Researcher: One arginine stands out at this site, on a strand of the target with acidic and basic binder side chains gathered around it. The target is a peptidase S24/S26A/S26B/S26C domain-containing protein from Zooshikella, possibly just one domain of it, and the binder is a nanobody.

Target sequence: MMQQATTPRFDHSIATRFPQLKQQFIEERVNLHNYIVKHPEATFIIEVSDDYMSAHHLKTGDLLIVDRSLKPAHGDIVVVSHHNQLLIRQLVVKELSAWLCTGSMTTADLAVKEDGIRILGVVTFSLSSKRG

Starting nanobody: EVQLVESGGGLVQPGGSLRLSCAASGFAISSYDMAWFRQAPGKEREFVAESLRDGIILYGASVVGRFTMSRDDSKNTVYLQMNSLRAEDTAVYYCAALKSSGFGREYDYWGQGTLVTVSS

Predicted complex (target, then binder):
Amino acid sequence: MMQQATTPRFDHSIATRFPQLKQQFIEERVNLHNYIVKHPEATFIIEVSDDYMSAHHLKTGDLLIVDRSLKPAHGDIVVVSHHNQLLIRQLVVKELSAWLCTGSMTTADLAVKEDGIRILGVVTFSLSSKRG
Amino acid sequence: EVQLVESGGGLVQPGGSLRLSCAASGFAISSYDMAWFRQAPGKEREFVAESLRDGIILYGASVVGRFTMSRDDSKNTVYLQMNSLRAEDTAVYYCAALKSSGFGREYDYWGQGTLVTVSS
């Protein structure tokens, strides 16, 4: 059995019967690992264990693809080590300060310069199961 | 003088197991994030696992569920238990140590490496 790591083709006959569906049939086979893990030499995967980042559509059970080779930038979702815990936060960079935020009014922001904070990588993808 | 010395590499069949050790001297690993990397011929160095000094352990996507990293601060040594080995795990495995924090993760010290060959 030969499987080619190429993009799946759309089936144009289906697109004719369902006009808004023609892009849903990818013409070449997608290798999901290669699509999601752009830099395998620098990537780790973690599971979200709480709902603090629900404002960013991350919920318990989601898998996060984290790339250690990316330099964190304003707006990035990052994985942070703080006080023996992994946290998921949005990096908010201001002219004189940088902060780690959930987007919730009820959760205090963390200053990046606070002792014991280490940014471990940038989240590039999140995977949510819709059935479980 | 700071040294990281890896050992435990060798030849193993697919599905087999190996345990690597990295003995540190010249510094206390309790103050460092300790990591394993690997490099196969013709490929870039790949992140395998990291044990942060505060106890958190991270695994690379290609090894999660198969490899287990541990540290023994009293022996100043870290370990990598490698199970369910595959041909693609063939590489030279390196131990590394990092003390700094903040954005970048440029490791301060590297070992010389130990060769792991997975071949039927």
């Amino acid at each position: 059995m030969m499987q080619q790591a190429t993009t799946p083709r759309f089936d144009h006959s289906i697109a004719t019967r369902f006009p808004q569906l023609k892009q849903q049939f990818i013409e070449e086979r997608v290798n999901l690992h290669n699509y999601i893990v752009k830099h395998p030499e620098a990537t780790f995967i973690i599971e979200v264990s709480d709902d603090y980042m629900s404002a960013h559509h991350l919920k318990t059970g989601d898998l996060l693809i984290v790339d250690r080779s990316l330099k964190p930038a304003h707006g990035d979702i990052v994985v942070v080590s703080h006080h023996n815990q992994l946290l998921i936060r949005q990096l908010v960079v201001k002219e004189l300060s940088a902060w780690l935020c959930t987007g919730s009014m009820t959760t205090a922001d963390l200053a990046v310069k606070e002792d014991g904070i280490r940014i471990l990588g940038v989240v590039t993808f999140s995977l949510s199961s819709k059935r479980g | 003088e700071v040294q990281l010395v890896e050992s435990g590499g060798g030849l193993v069949q697919p599905g087999g197991s190996l345990r690597l050790s990295c003995a540190a001297s010249g510094f206390a690993i309790s103050s460092y994030d300790m990591a394993w990397f690997r490099q196969a011929p013709g490929k870039e160095r790949e992140f395998v696992a990291e044990s942060l000094r505060d106890g958190i352990i991270l695994y690379g996507a290609s090894v999660v569920g198969r490899f287990t990293m541990s540290r023994d601060d009293s022996k100043n040594t870290v370990y990598l238990q490698m199970n369910s080995l595959r041909a693609e795990d063939t590489a030279v495995y390196y131990c590394a140590a990092l003390k700094s924090s903040g954005f970048g993760r440029e490791y301060d010290y590297w070992g010389q490496g130990t060769l792991v060959t997975v071949s039927s």

Modeller: That arginine is the target's R118, counting sequentially along each chain rather than by an antibody scheme. All structures and binding effects here are predictions, with no experiment behind them. Each step is compared with the reference, the best design so far.

Researcher: What does F103Y do, in the nanobody's CDR3?

Modeller: The calculation favors it by a wide margin, and it becomes the reference. Phenylalanine rests against the target's P72 and I119, while tyrosine keeps P72 alone. The framework also rearranges around the target's E41: binder F37 touches it and R45 gains a salt bridge and a backbone hydrogen bond, while E46 and F47 lose their contacts there. The gain may owe more to this reseating than to the hydroxyl itself.

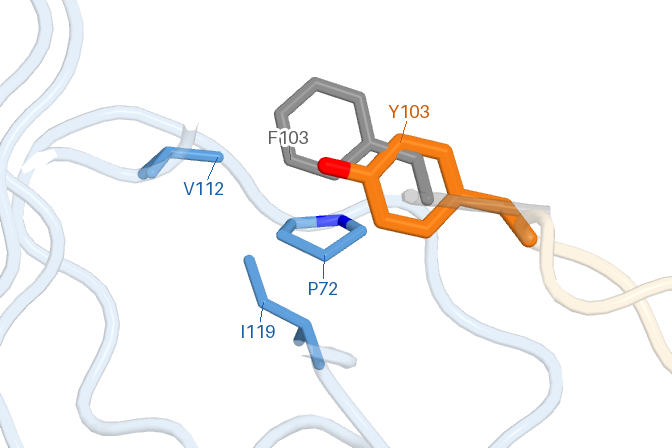
F103Y beside target P72, V112 and I119, with the old side chain gray, the new one orange and the target's residues blue. The close-ups each come from a single predicted structure, whose polar contacts are dashed; the text goes by what most predictions agree on, which may be fewer bonds.

Researcher: And E106S, further along CDR3?

Modeller: It is favored too, and is carried forward. Neither glutamate nor serine makes a lasting contact with the target, so the contacts don't explain the gain.

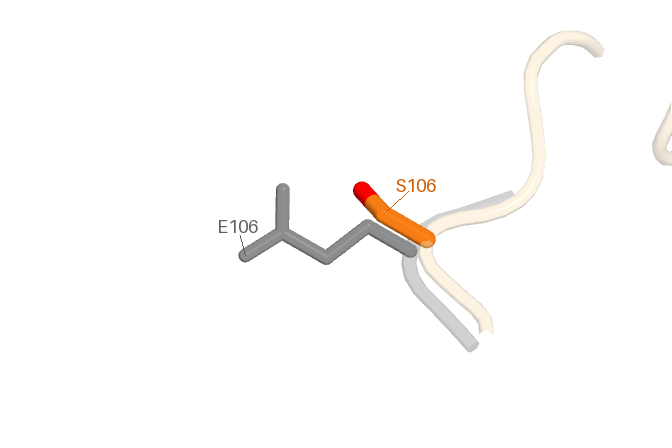
E106S, with no target residue near enough to draw.

Researcher: How does Y103W fare?

Modeller: The calculation is indifferent, so tyrosine stays. In the current reference, Y103 hydrogen-bonds to the backbone of target L70 and K71 and lies against K71 and P72. Tryptophan drops those bonds and touches P72 and I119, perhaps making up in nonpolar contact what it loses in polar contact.

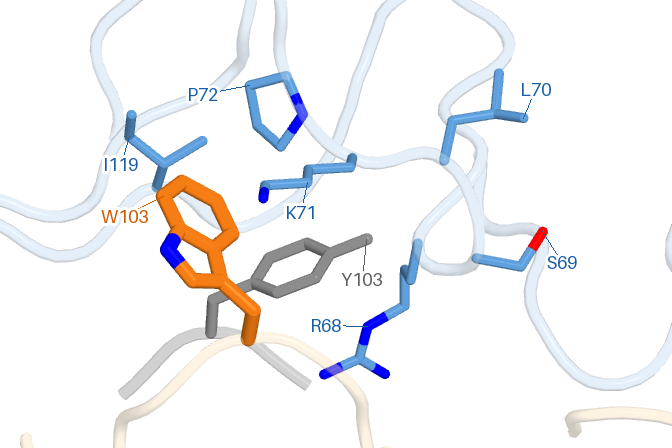
Y103W with target R68, S69, L70, K71, P72 and I119.

Researcher: What about going back with Y103F?

Modeller: That is neither favored nor disfavored, and the reference stands. Phenylalanine cannot make the hydroxyl's hydrogen bonds, but its ring lies along target L70, K71 and P72. With S106 present, all three aromatics do about equally well, which cautions against crediting the earlier gain to hydrogen bonding.

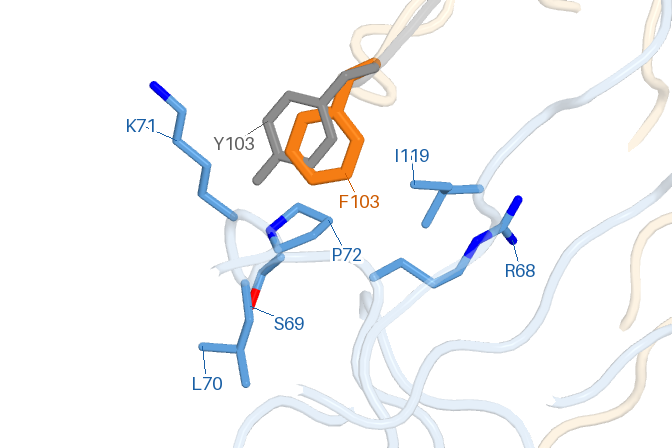
Y103F against target residues R68 through P72 and I119.

Researcher: Take Y59L in CDR2 together with R105G in CDR3.

Modeller: The pair is strongly disfavored and is dropped. Leucine keeps the backbone hydrogen bond from position 59 to target I45. Glycine removes a positive charge near target R68 and R118, but also the contact with R68. Elsewhere, binder I56 loses target S81, and binder V64 loses I45. A looser CDR3 or the missing tyrosine ring could be responsible, and this step cannot separate them.

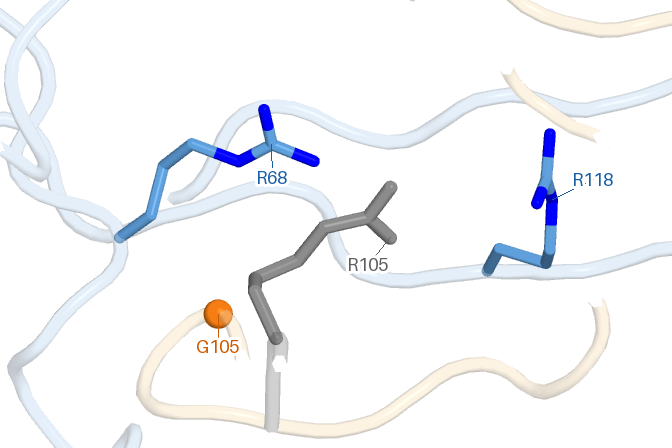
R105G with target R68 and R118.

Researcher: Does Y107W change anything in CDR3?

Modeller: It comes out level, so Y107 remains. Both rings only graze target R68, and the larger one finds nothing more to hold.

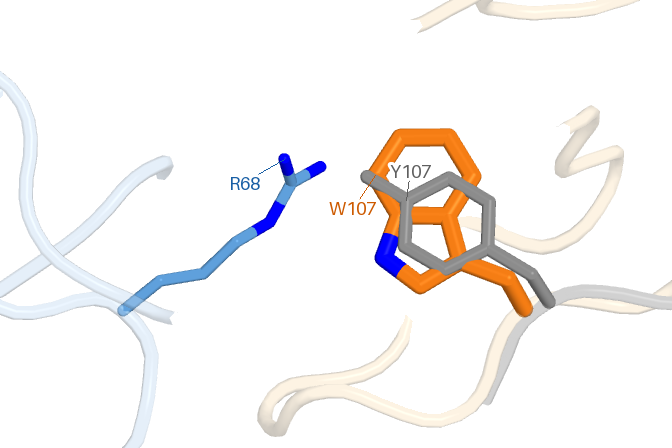
Y107W near target R68.

Researcher: What happens with S101T and G102S, neighbors in CDR3?

Modeller: The calculation favors them, and both enter the reference. Threonine lies against target R118 as serine did, and position 102 has no stable contact either way. The additions come elsewhere: binder L58 reaches target L86, and Y103 now touches R68 and hydrogen-bonds to its backbone. A branched residue and one less glycine may steady the loop, though neither substitution can take the credit alone.

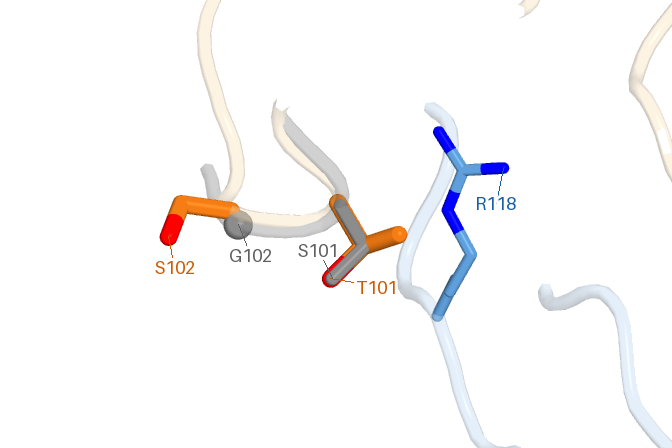
S101T and G102S with target R118.

Researcher: How do D54L and G55Y turn out, in CDR2?

Modeller: They are heavily disfavored and are not kept. In the reference, D54 makes a hydrogen bond through its backbone to target N84, which G55 brushes. With the substitutions, the model cannot place the nanobody reliably, so there are no new contacts to read. Glycine allows turn shapes that other residues resist, and two bulky side chains may distort this turn or crowd the target.

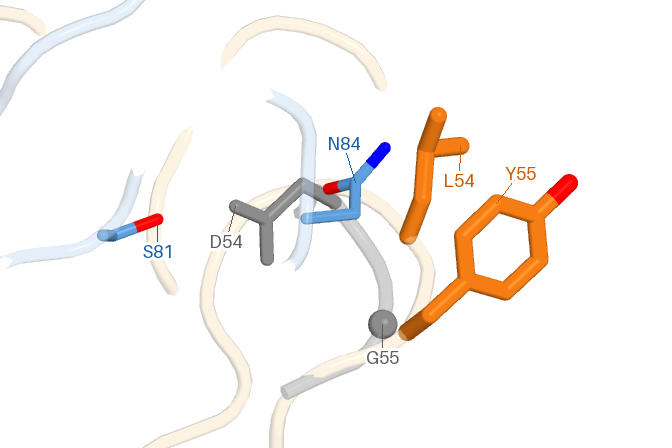
D54L and G55Y beside target S81 and N84.

Researcher: Suppose R105E is combined with Y107W.

Modeller: The calculation has no preference, and the reference is unchanged. Both positions lose touch with target R68, while binder Y103 gains L120 and I56 loses S81. Glutamate might seem suited to the target's arginines, yet it forms no lasting salt bridge. Arginine at 105 appears dispensable, so its loss alone is an unlikely explanation for the result of Y59L with R105G.

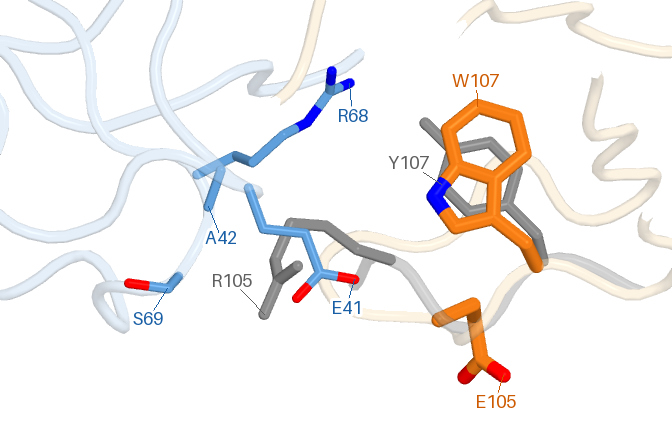
R105E and Y107W with target E41, A42, R68 and S69.

Researcher: What is the outcome for L58E, in CDR2?

Modeller: It is sharply disfavored, and leucine stays. L58 nestles against target F44 and L86, whereas the glutamate variant has no trustworthy predicted arrangement. Putting a carboxylate against that hydrophobic patch would probably strip it of water without supplying a polar partner.

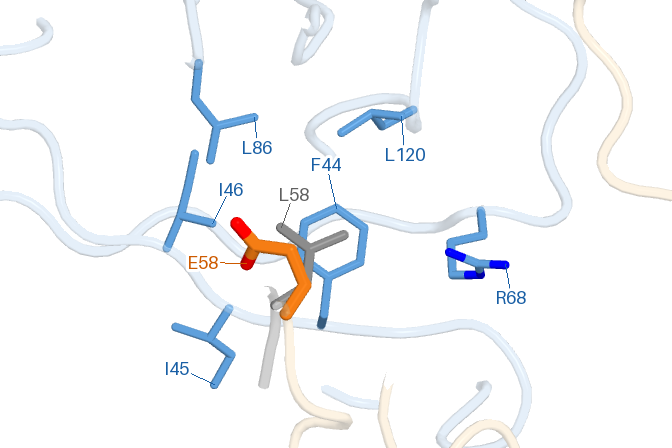
L58E among target F44, I45, I46, R68, L86 and L120.

Researcher: And L52F with D54T, in the same loop?

Modeller: The calculation strongly disfavors this pair, so neither is adopted. The reference has L52 against target L120 and the D54 backbone bonded to N84; the variant's placement is too uncertain to interpret. The ring may be too large, or branched threonine may suit the turn poorly.

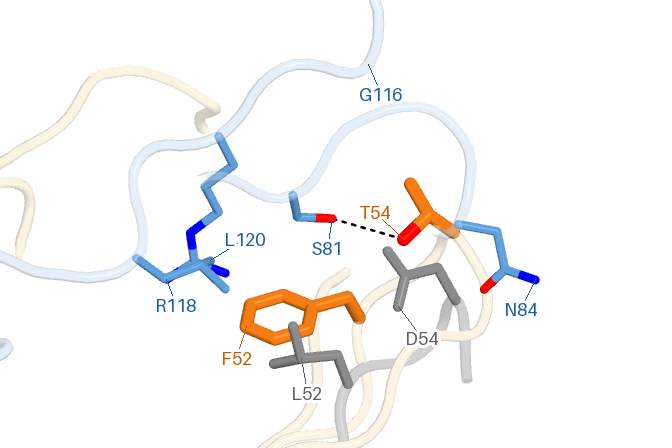
L52F and D54T with target S81, N84, G116, R118 and L120.

Researcher: What about A28T, over in CDR1?

Modeller: It makes no real difference, and alanine is retained. Neither side chain holds on to the target, which fits a position outside the interface.

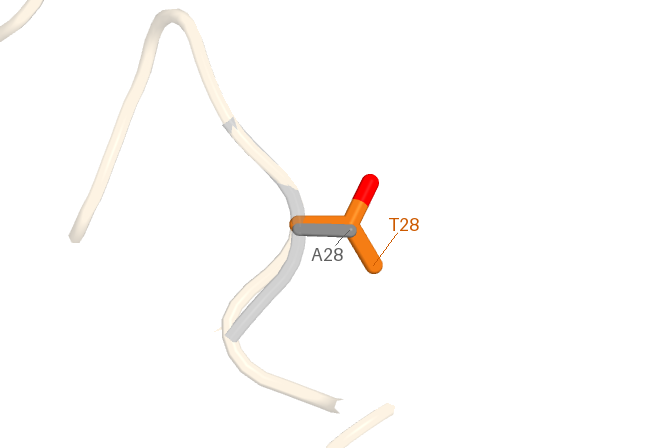
A28T, with no target residue within drawing range.

Researcher: How does S100T compare, back in CDR3?

Modeller: It is disfavored, so serine stays. S100 only skims target R118, and threonine has no persistent contact. Other contacts go too: binder T101 with R118, E44 with target P40, and the side-by-side contact of R45 with target E41. The added methyl may alter the loop's shape and with it the nanobody's seating.

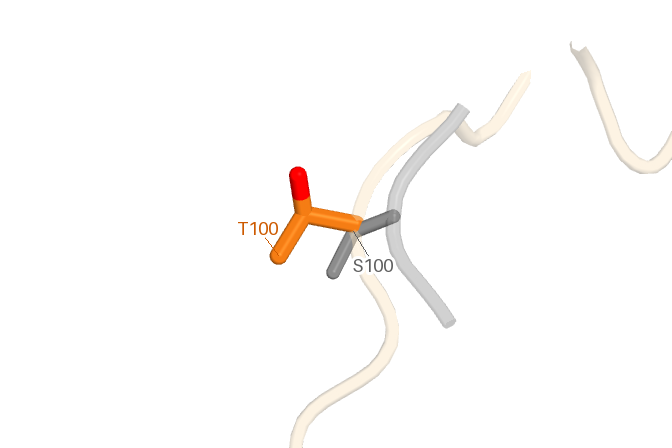
S100T, with no target residue close enough to show.

Researcher: What does L52Y do by itself?

Modeller: It is strongly disfavored and is set aside. Leucine's contact with target L120 gives way to a complex the model cannot settle on. Here an aromatic at 52 is enough to do the damage, so crowding is a plausible reading, and it could also account for the phenylalanine pair.

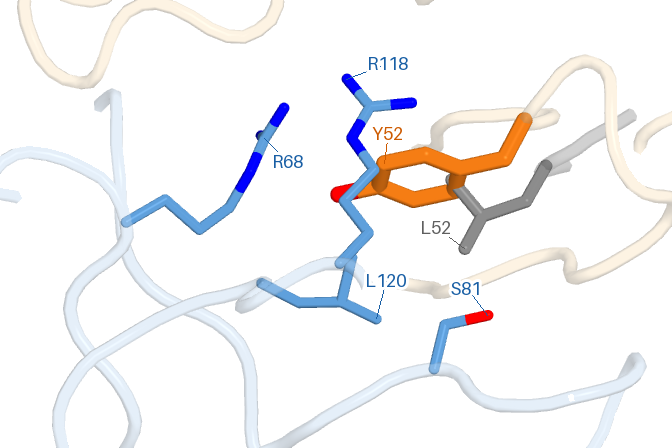
L52Y with target R68, S81, R118 and L120.

Researcher: And S100L?

Modeller: The calculation disfavors it by a large margin, and S100 remains. Leucine loses serine's light touch on target R118. Binder T101 and Y107 gain hydrogen bonds to R118 and R68, and Y103 gains K71, but R45, I56 and V64 lose close contact with target E41, S81 and I45 respectively. As with threonine, extra bulk seems to disturb the wider fit, despite the new hydrogen bonds.

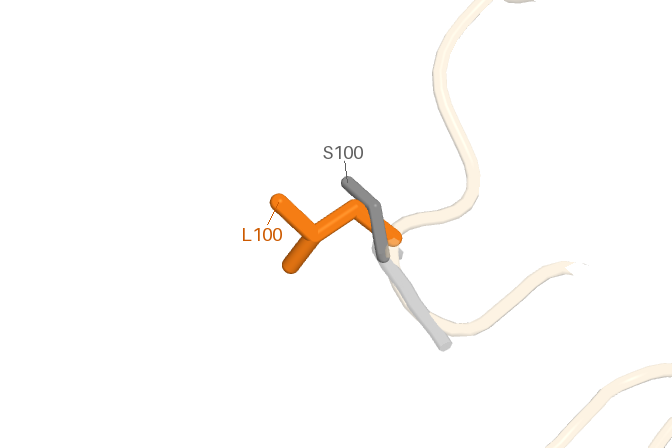
S100L, with no target residue near enough to appear.

Researcher: What comes of D54E, in CDR2?

Modeller: It is a draw, so aspartate stays. Glutamate preserves the backbone hydrogen bond to target N84 and reaches far enough to form a salt bridge with R118. An exposed ion pair often gains little over contact with water, which may be why it brings no predicted benefit.

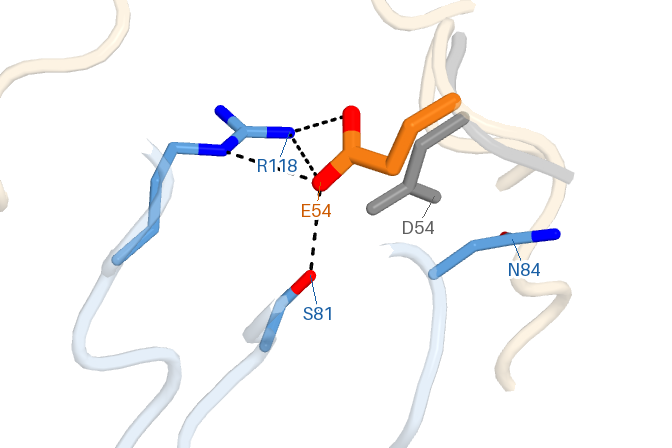
D54E with target S81, N84 and R118.

Researcher: Which design is best overall, then?

Modeller: The one carrying S101T, G102S, F103Y and E106S, all in CDR3. The calculation favors it strongly over the start, and its predicted interface is confident.

Final nanobody: EVQLVESGGGLVQPGGSLRLSCAASGFAISSYDMAWFRQAPGKEREFVAESLRDGIILYGASVVGRFTMSRDDSKNTVYLQMNSLRAEDTAVYYCAALKSTSYGRSYDYWGQGTLVTVSS

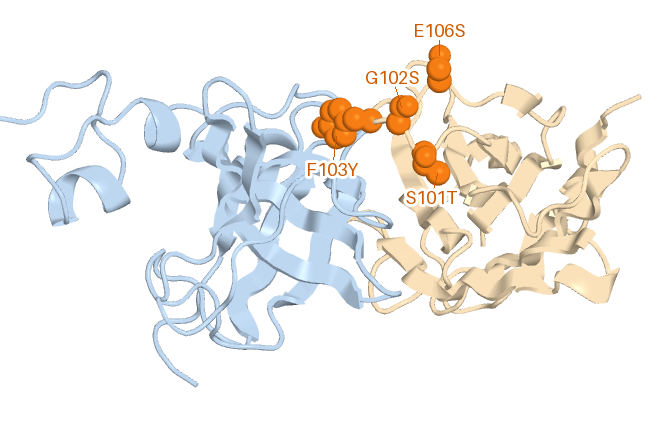
The whole final complex, with the target pale blue, the binder pale orange and the side chains that differ from the start as orange spheres.

Researcher: What does this target want from a binder?

Modeller: The predictions favor aliphatic CDR2 side chains on its strands: binder L52 on target L120, L58 on F44 and L86, and I56 along S81 and N84 to L86. They also favor an aromatic at binder 103 beside target P72, with serine at 100 and 106 and the T101 and S102 pair. Either acid suits binder 54, while the substitutions at 28, 105 and 107 bring no benefit.

The modelled interface also uses salt bridges from binder D33 to target R118, E50 to R68 and R45 to E41, though no step substitutes those residues. Backbone hydrogen bonds join binder R45, F47 and Y59 to target E41, P40 and I45.

The predictions argue against a negative charge at binder 58, an aromatic at 52 and extra bulk at 100. They also disfavor bulky replacements of D54 and G55 together, and Y59L combined with R105G, without showing which member of each pair is responsible.